Mutating a minibinder against HERV-H LTR-associating protein 2

The target was HERV-H LTR-associating protein 2 from Percomorphaceae, possibly a single domain of it.

Target sequence: MESCILPCYFQTGGVVVLHWHAVQGNIPVHIFYNNQDQLKDQSERFRNRTSLFKDQIPKGNASLLLKGVKLQDEGRYKCYISNKTWEESFINLKVDAPVRKVDMQQLEDRITCSSQGVYPEPTLTWTTEPPSNETLQNRTSVQRPEQQLYSISSSLDPDPGLDYSCTVSTARSNRTATWFRPSRCF

Starting minibinder: MSKPRLVKRAEKDGFIAEAYVDDEGKFVFILRPPSGLRALGEPSVYYNVNPDGEVHAIYLLKYKPKDAPDDAEPSYFEAPVRFNKNEEVQ

Backbone model:
């Protein structure tokens, strides 16, 4: 899983007290106090996954590095800074695993379109070339194994007179794979 | 040592936060949850003192409803409180 920087900048001018919280449940993420990290109150959800850019704090940069980003990290975060004044800022973290690859396979008389390791929940559509007025007789399944990423697959018996395209989509990404009709020998 | 002087009382979401200062300039911070809630350990208070005596404090407490099962997810109370260490609550 990737790392992410949650940006937070502030007006400098005094001794800094800095709190990062997840807004839902007011969960403590990272506290900086007395010129050092104060992690006794850090939620277990974030243990060993957070750091600040401490050389940049005197320059007004309170940004948080979140390592090993998980699906459950999605949400709204609050950066609270107290120095001569106090400031709050909010950032929304969206966690997705984009559709990176759509596989098209033929096994016996069926073609199967699939994609794995995607988030949020995907959808799958078939289209044909030339376009067809007939309802496609496909079977689609969505699976969510214990790792919280989705897999999707769909199978059908192709008409050898048509090319088939399969598009797997999430709210934030899509990819298409195509199965081409077989050529005739001359 | 004389009785600490109350310099701030604040209420948020039924929690009552107080700050006292003794003759040595040391702070005593108290946080009382509302009835029906129970604290999960001692409160933490993080603060700085600015040159003009202004104090910016953040109270933090982990808590549950008194009737919550032991395996229920805890909640966190967080409140910023601002006061001047040289003033007294009337």
């Amino acid at each position: 899983m990737e790392s992410c920087i949650l940006p937070c900048y502030f007006q400098t001018g005094g001794v800094v007290v800095l709190h990062w919280h997840a807004v839902q449940g007011n969960i403590p993420v990272h506290i900086f106090y007395n010129n050092q990290d104060q992690l006794k109150d850090q939620s277990e959800r974030f243990r060993n996954r957070t750091s600040l850019f401490k050389d940049q704090i005197p320059k007004g940069n309170a940004s948080l590095l979140l390592k090993g980003v998980k699906l459950q990290d999605e949400g709204r975060y609050k950066c609270y800074i107290s120095n001569k004044t106090w400031e709050e800022s909010f950032i929304n973290l969206k966690v997705d695993a984009p559709v990176r690859k759509v596989d098209m396979q033929q096994l016996e008389d069926r073609i199967t379109c699939s994609s794995q390791g995607v988030y949020p929940e995907p959808t799958l559509t078939w289209t044909t070339e030339p376009p067809s007025n007939e309802t496609l007789q496909n079977r689609t399944s969505v699976q969510r194994p214990e790792q919280q990423l989705y897999s999707i697959s769909s199978s059908l018996d192709p008409d050898p007179g048509l090319d088939y395209s399969c598009t797997v989509s999430t709210a934030r990404s899509n990819r298409t794979a195509t199965w081409f009709r077989p050529s005739r020998c001359f | 040592m004389s009785k600490p002087r109350l310099v701030k009382r604040a209420e948020k979401d039924g929690f009552i936060a107080e700050a006292y200062v003794d003759d040595e300039g040391k702070f005593v911070f108290i946080l009382r949850p509302p009835s029906g809630l129970r604290a999960l350990g001692e409160p933490s208070v993080y603060y700085n003192v600015n040159p003009d005596g202004e104090v910016h404090a953040i109270y933090l407490l982990k808590y549950k409803p008194k009737d919550a099962p032991d395996d229920a997810e805890p909640s966190y109370f967080e409140a910023p409180v601002r006061f001047n260490k040289n003033e007294e609550v009337q």

Nothing here was measured in a lab; every structure and outcome is a computational prediction.

Step 1. The first mutation was L60H, and the predicted verdict was neutral. Leu60, on the binder's fifth strand, had rested against the target's Pro28 and Asp41. Histidine instead lay against the target's His19 and Ile31 and hydrogen-bonded to His19. Nearby, the binder's Glu78 swapped a salt bridge with the target's Lys78 for a hydrogen bond to His21, and the binder's Tyr76 stopped leaning on Asn26. The gains and losses seemed to cancel, and the starting sequence remained the working design.

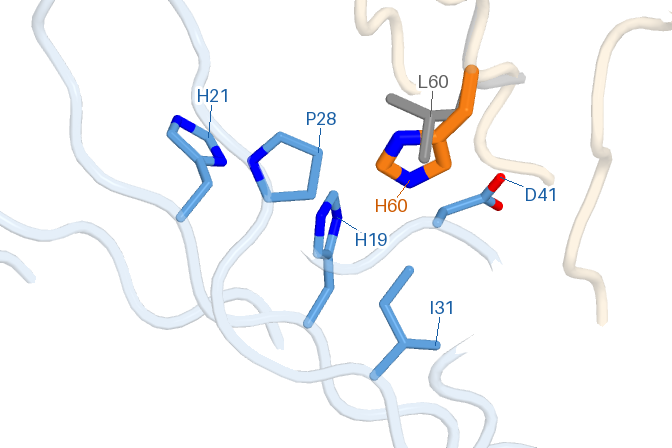
L60H, with the old side chain in gray, the new one in orange, and the target's His19, His21, Pro28, Ile31 and Asp41 in blue. The close-ups each come from a single predicted structure, whose polar contacts are dashed; the text follows the consensus of the predictions, so the two can differ.

Step 2. According to the structural model, Y46V together with N48E sharply decreased binding. Both positions lie on the binder's fourth strand. Tyr46 had covered the target's His19, Ile31, Tyr33 and Gln38 and hydrogen-bonded to Asp41, while Asn48 had touched Val15 and Val17 and bonded to the Val15 backbone. The variant could not be placed reliably on the target, so there were no new contacts to inspect. Valine lacks tyrosine's reach, and glutamate would bring a charge next to nonpolar side chains, so either could have been responsible. Neither was kept.

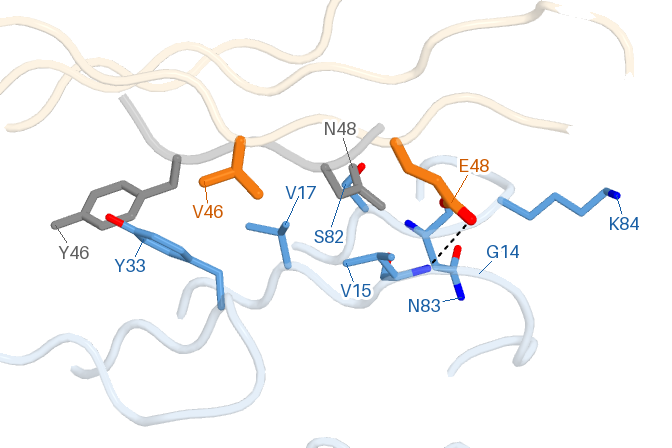
Y46V and N48E, with the target's Val15, Val17, Tyr33, Ser82, Asn83 and Lys84.

Step 3. The variant with V49E and E78F was predicted to gain a great deal of affinity. Position 49, on the binder's fourth strand, had no lasting contact with the target before or after. On the sixth strand, Glu78 had touched the target's His21 and formed a salt bridge with its Lys78. Phenylalanine gave up that charge pair and settled among the target's His19, His21, Asn26 and Tyr80. A flat ring suits such aromatic surroundings and is easier to bury than a carboxylate. That made E78F the likelier cause, although the two mutations were not tried separately. Both entered the working design.

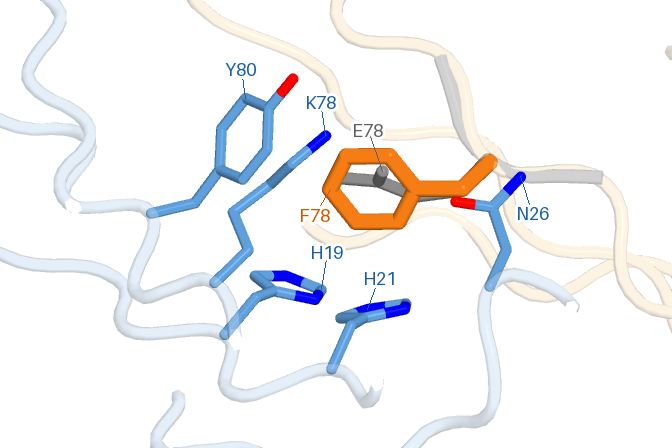
E78F, with the target's His19, His21, Asn26, Lys78 and Tyr80.

Step 4. S75V led to a predicted gain in affinity. Ser75, on the binder's sixth strand, had made no consistent contact, whereas valine lay against the target's Gly25. Next door, the binder's Tyr76 gained backbone hydrogen bonds with the target's Gly25 and Asn26. The binder's Phe78 also reached the target's Lys78, though the binder's His56 slipped off Trp86. Valine favors an extended backbone, so it may have steadied the strand against this target loop as well as adding nonpolar contact. It joined the working design.

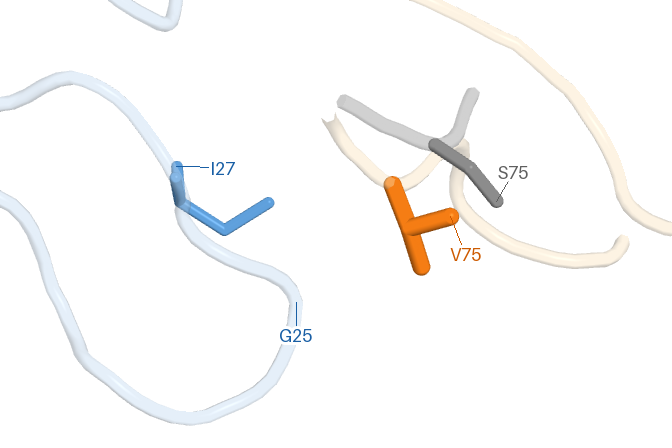
S75V, with the target's Gly25 and Ile27.

Step 5. Consider next R82V, which left modelled binding about where it was. Arg82, on the binder's sixth strand, had lain against the target's Trp86, and the shorter valine did not hold that contact. The binder's His56 also lost its hydrogen bond to the backbone of the target's Asn83. Arginine against a tryptophan ring can be a favorable pairing, but here it apparently contributed little. The working design kept Arg82.

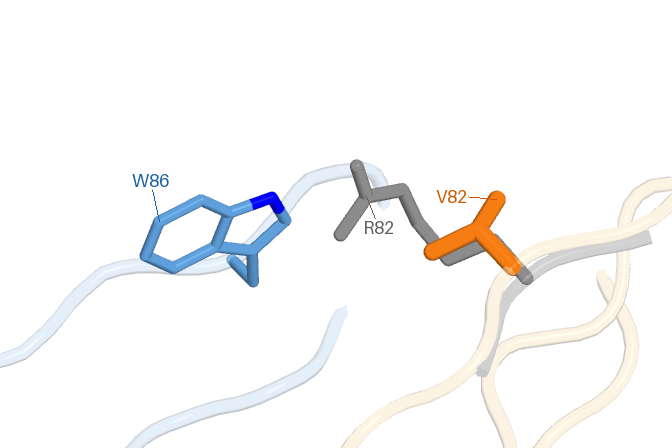
R82V, with the target's Trp86.

Step 6. With N48Q and F78P in the binder, the complex was expected to be much less stable. In the working design, Asn48 touched the target's Val15 and Val17 and hydrogen-bonded to Ser82 and the Asn83 backbone. The longer glutamine kept only Val15. Proline at position 78 touched only the target's Asn26, leaving His19, His21, Lys78 and Tyr80 without the phenylalanine ring. Proline also lacks a backbone NH and fits poorly in most strands. Each mutation removed plausible support, so the blame could not be divided, and both were discarded.

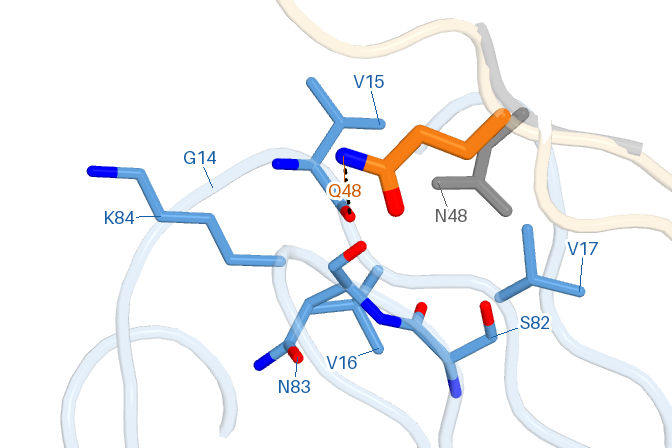
N48Q, with the target's Val15, Val17, Ser82, Asn83 and Lys84.

Step 7. N50Q was paired with V75S, and the predicted verdict was a loss. On the binder's fourth strand, Gln50 did what asparagine had done, bonding to the backbone of the target's Asn83 and resting against Lys84. Returning to serine at position 75 removed the contact with the target's Gly25, along with the backbone hydrogen bond between that glycine and the binder's Tyr76. The binder's Asn48 also shifted from the target's Val17 and Asn83 toward the Ser82 backbone. Since V75S undid step 4, it probably explained at least part of the loss. The working design stayed as it was.

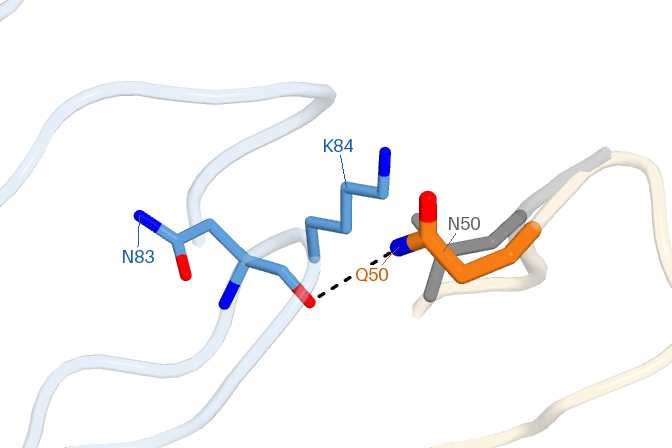
N50Q, with the target's Asn83 and Lys84.

Step 8. In the structural model, Y46S with V75Q decreased binding. Ser46 hydrogen-bonded to the target's His19 and still touched Tyr33, but it lost the tyrosine's contact with Ile31 and its bond to Asp41. Gln75 only grazed the target's Gly25. The neighbor of each position suffered too, as the binder's Tyr47 and Tyr76 lost backbone hydrogen bonds to the target's Tyr33 and Asn26, respectively. A new polar contact seemed a poor exchange for close packing at these sites, and neither mutation was carried forward.

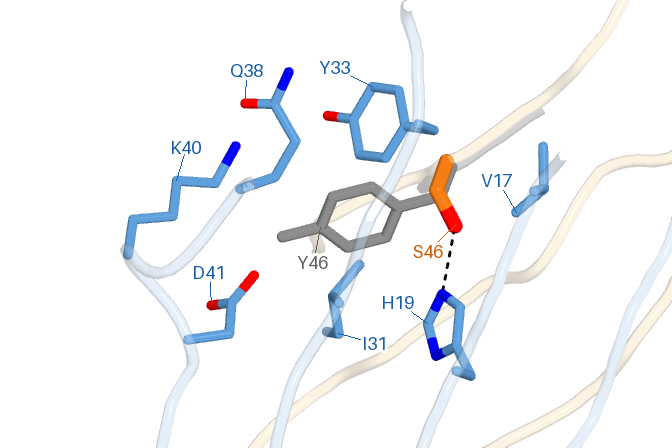
Y46S, with the target's His19, Ile31, Tyr33 and Asp41.

Step 9. The variant carrying Y46M and Y76L was predicted to lose much of its affinity. The binder's Tyr46 had spanned the target's His19, Ile31 and Tyr33 while bonding to Asp41. Tyr76 had lain along the target's Asn26, Ile27 and Pro28, with its backbone bonded to Gly25 and Asn26. With both rings gone, the model found no dependable way to seat the binder. Methionine and leucine are both hydrophobic, which suggested that nonpolar character alone was not enough at one or both positions. The two tyrosines stayed.

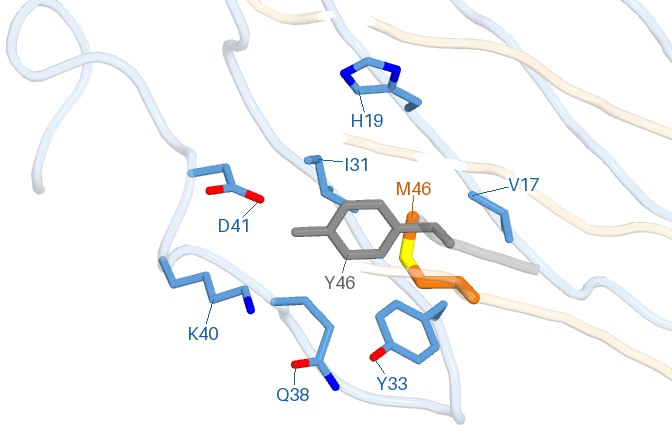
Y46M, with the target's His19, Ile31, Tyr33 and Asp41.

Step 10. R82A gave predicted affinity on a par with the working design. Alanine still touched the target's Trp86, and no other contacts changed. As in step 5, the binder seemed to need neither arginine's length nor its charge here. With nothing gained, the mutation was not adopted.

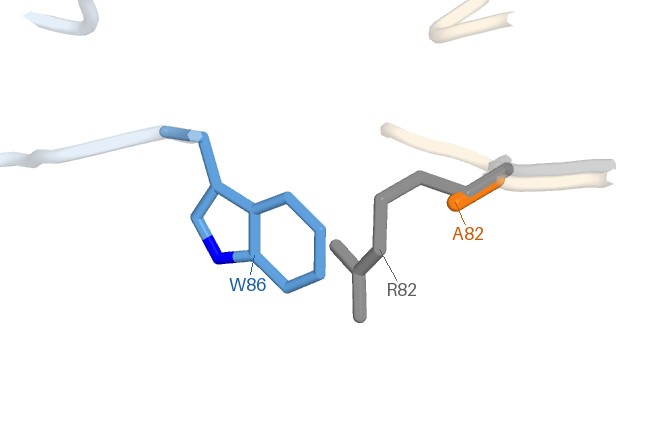
R82A, with the target's Trp86.

Step 11. Then came Y47E with R82T, which tended to leave computed binding alone. Tyr47, on the binder's fourth strand, had bonded to the target's Tyr33 through its backbone, so its ring had no evident role in the interface. Glutamate also hydrogen-bonded to Tyr33. Thr82 lost touch with the target's Trp86, and the binder's Asn48 moved a backbone-directed bond from the target's Asn83 to Ser82. Both mutated positions appeared tolerant, and the working design was unchanged.

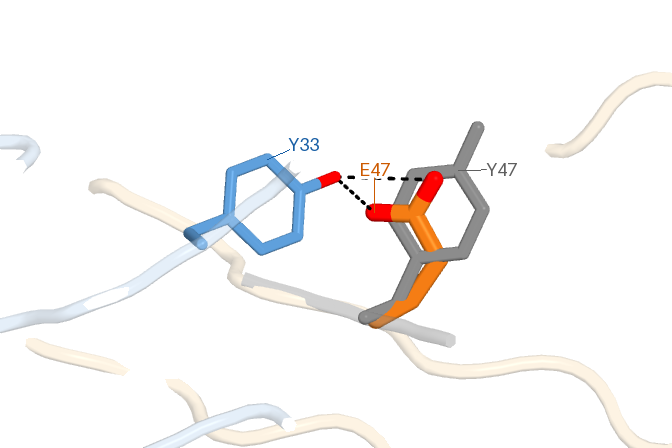
Y47E, with the target's Tyr33.

Step 12. Once the binder acquired N50E and V75T, the complex was predicted to be less stable. Glu50 stayed against the target's Lys84 but formed no salt bridge with it, and the hydrogen bond to the Asn83 backbone disappeared. A carboxylate cannot donate a hydrogen bond as an amide can, which may explain that loss. Threonine resembles valine in shape but is more polar, and at position 75 it only brushed the target's Gly25. Either change could have mattered, and both were dropped.

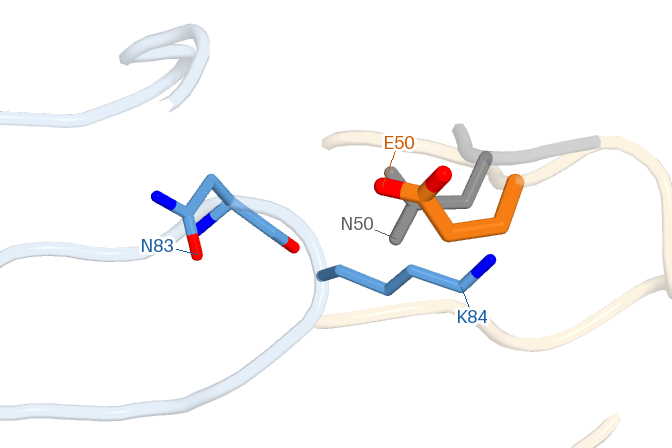
N50E, with the target's Asn83 and Lys84.

Step 13. For L60Y with P80R, the predicted verdict was a large loss. Tyr60 hydrogen-bonded to the target's His19 and His21 and also touched Pro28 and Ile31. On the binder's sixth strand, Pro80 had rested on the target's Tyr80; arginine kept that contact, reached Trp86 and formed a salt bridge with Glu88. Against these additions, the binder's Phe78 lost the target's His19, Val75 lost Gly25, and Tyr76 lost a backbone bond to Asn26. The bulkier residues may have pushed the sixth strand out of position, with the new contacts displacing more useful ones. Neither was retained.

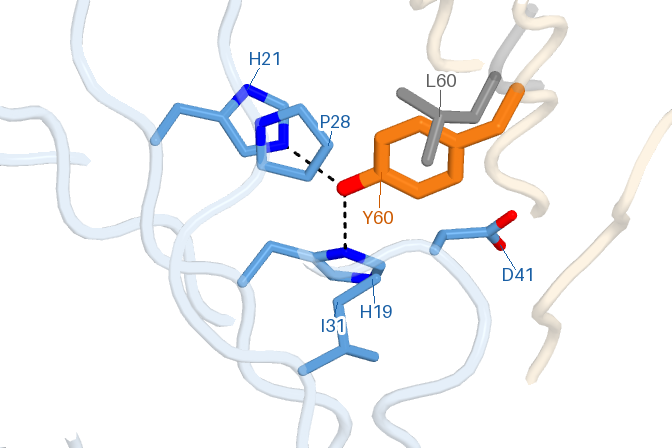
L60Y, with the target's His19, His21, Pro28, Ile31 and Asp41.

Step 14. According to the model, L60I decreased binding. Leucine had sat against the target's Pro28 and Asp41, whereas isoleucine made only glancing contact with His19, Pro28 and Ile31. The binder's Phe78 also lost touch with the target's Lys78. The two side chains are the same size, but isoleucine branches closer to the backbone. Since histidine, which branches farther out as leucine does, had been tolerated in step 1, shape seemed to matter more than hydrophobicity. Leu60 stayed.

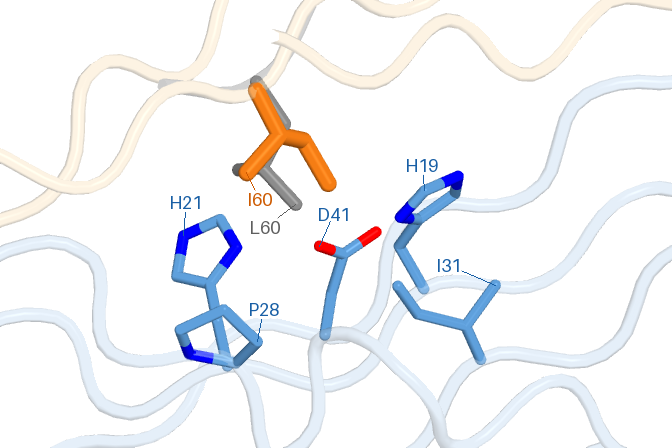
L60I, with the target's His19, Pro28, Ile31 and Asp41.

Step 15. The variant with F78L and R82V was expected to lose affinity. Leu78 still touched the target's His21 and Asn26 but fell short of His19, Lys78 and Tyr80. Val82 lay against the target's Trp86, while the binder's Asn48 and His56 lost their bonds to the Asn83 backbone and made other contacts nearby. Because R82V alone had been neutral in step 5, F78L was the probable cause, suggesting that this site called for the breadth of a ring. Both mutations were set aside.

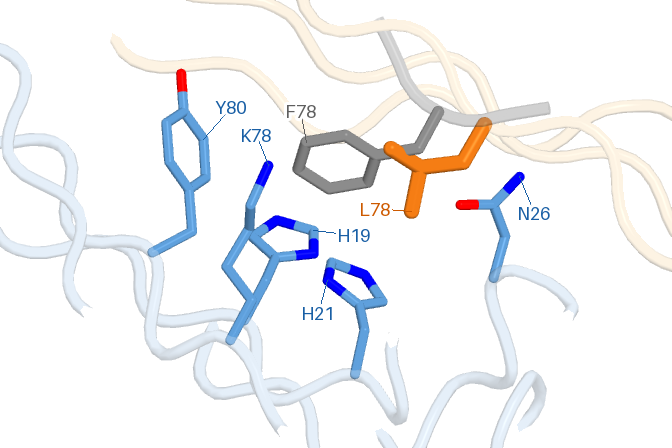
F78L, with the target's His19, His21, Asn26, Lys78 and Tyr80.

Step 16. S44R with Y76F left predicted affinity about level. Ser44, on the binder's fourth strand, had hydrogen-bonded to the target's Asp41. Arginine formed a salt bridge there but also pressed against the target's positively charged Lys40, which may have offset the benefit. Phe76 preserved the backbone bonds and the contacts with the target's Asn26, Ile27 and Pro28, and added Asp41, while the binder's Leu60 lost Pro28. The hydroxyl of Tyr76 thus appeared dispensable. Neither mutation was adopted.

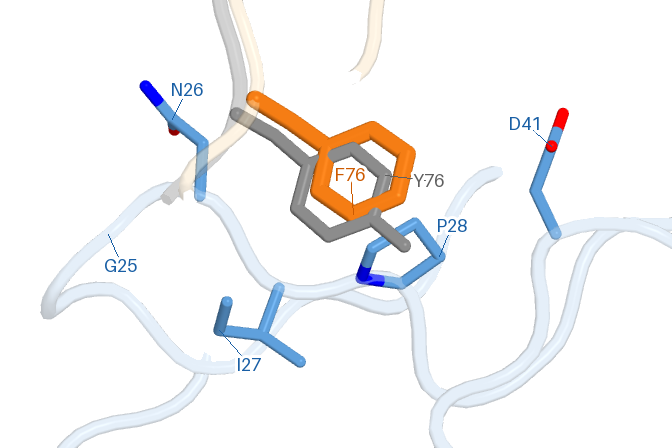
Y76F, with the target's Gly25, Asn26, Ile27, Pro28 and Asp41.

The best design overall was the working design from step 4, carrying V49E, S75V and E78F. It was predicted to bind far better than the starting sequence, with a confidently modelled interface.

Final sequence: MSKPRLVKRAEKDGFIAEAYVDDEGKFVFILRPPSGLRALGEPSVYYNENPDGEVHAIYLLKYKPKDAPDDAEPVYFFAPVRFNKNEEVQ

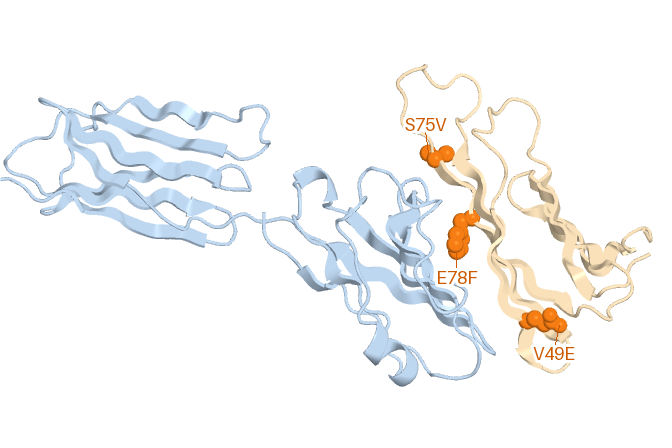
The whole final complex, with the target in pale blue, the binder in pale orange, and the side chains that differ from the start as orange spheres.

Against this target, the predictions favored aromatic rings at several points on the binder's strands. Phe78 covered the patch around the target's His19, His21 and Tyr80, and tyrosine or phenylalanine at position 76 lay along Asn26 to Pro28. Tyr46 spanned the target's His19, Ile31 and Tyr33 and bonded to Asp41. Every variant that replaced it fared worse, though each carried a second mutation.

Around those rings, the predictions favored binder side chains that fitted closely: valine at 75 against the target's Gly25, and leucine at 60 beside Pro28. They also leaned toward keeping the amides of Asn48 and Asn50, which bonded to the target's Ser82 and Asn83, although neither was changed alone. The binder's His56 and Ile58 contributed contacts but were never varied. Positions 44, 47 and 82 accepted quite different side chains.

The changes to avoid, by these predictions, were trading the binder's interface rings for small or aliphatic residues, putting a polar residue at 75 or isoleucine at 60, and enlarging 60 and 80 together. Extra hydrogen bonds and salt bridges brought no predicted benefit when they came at the expense of existing packing.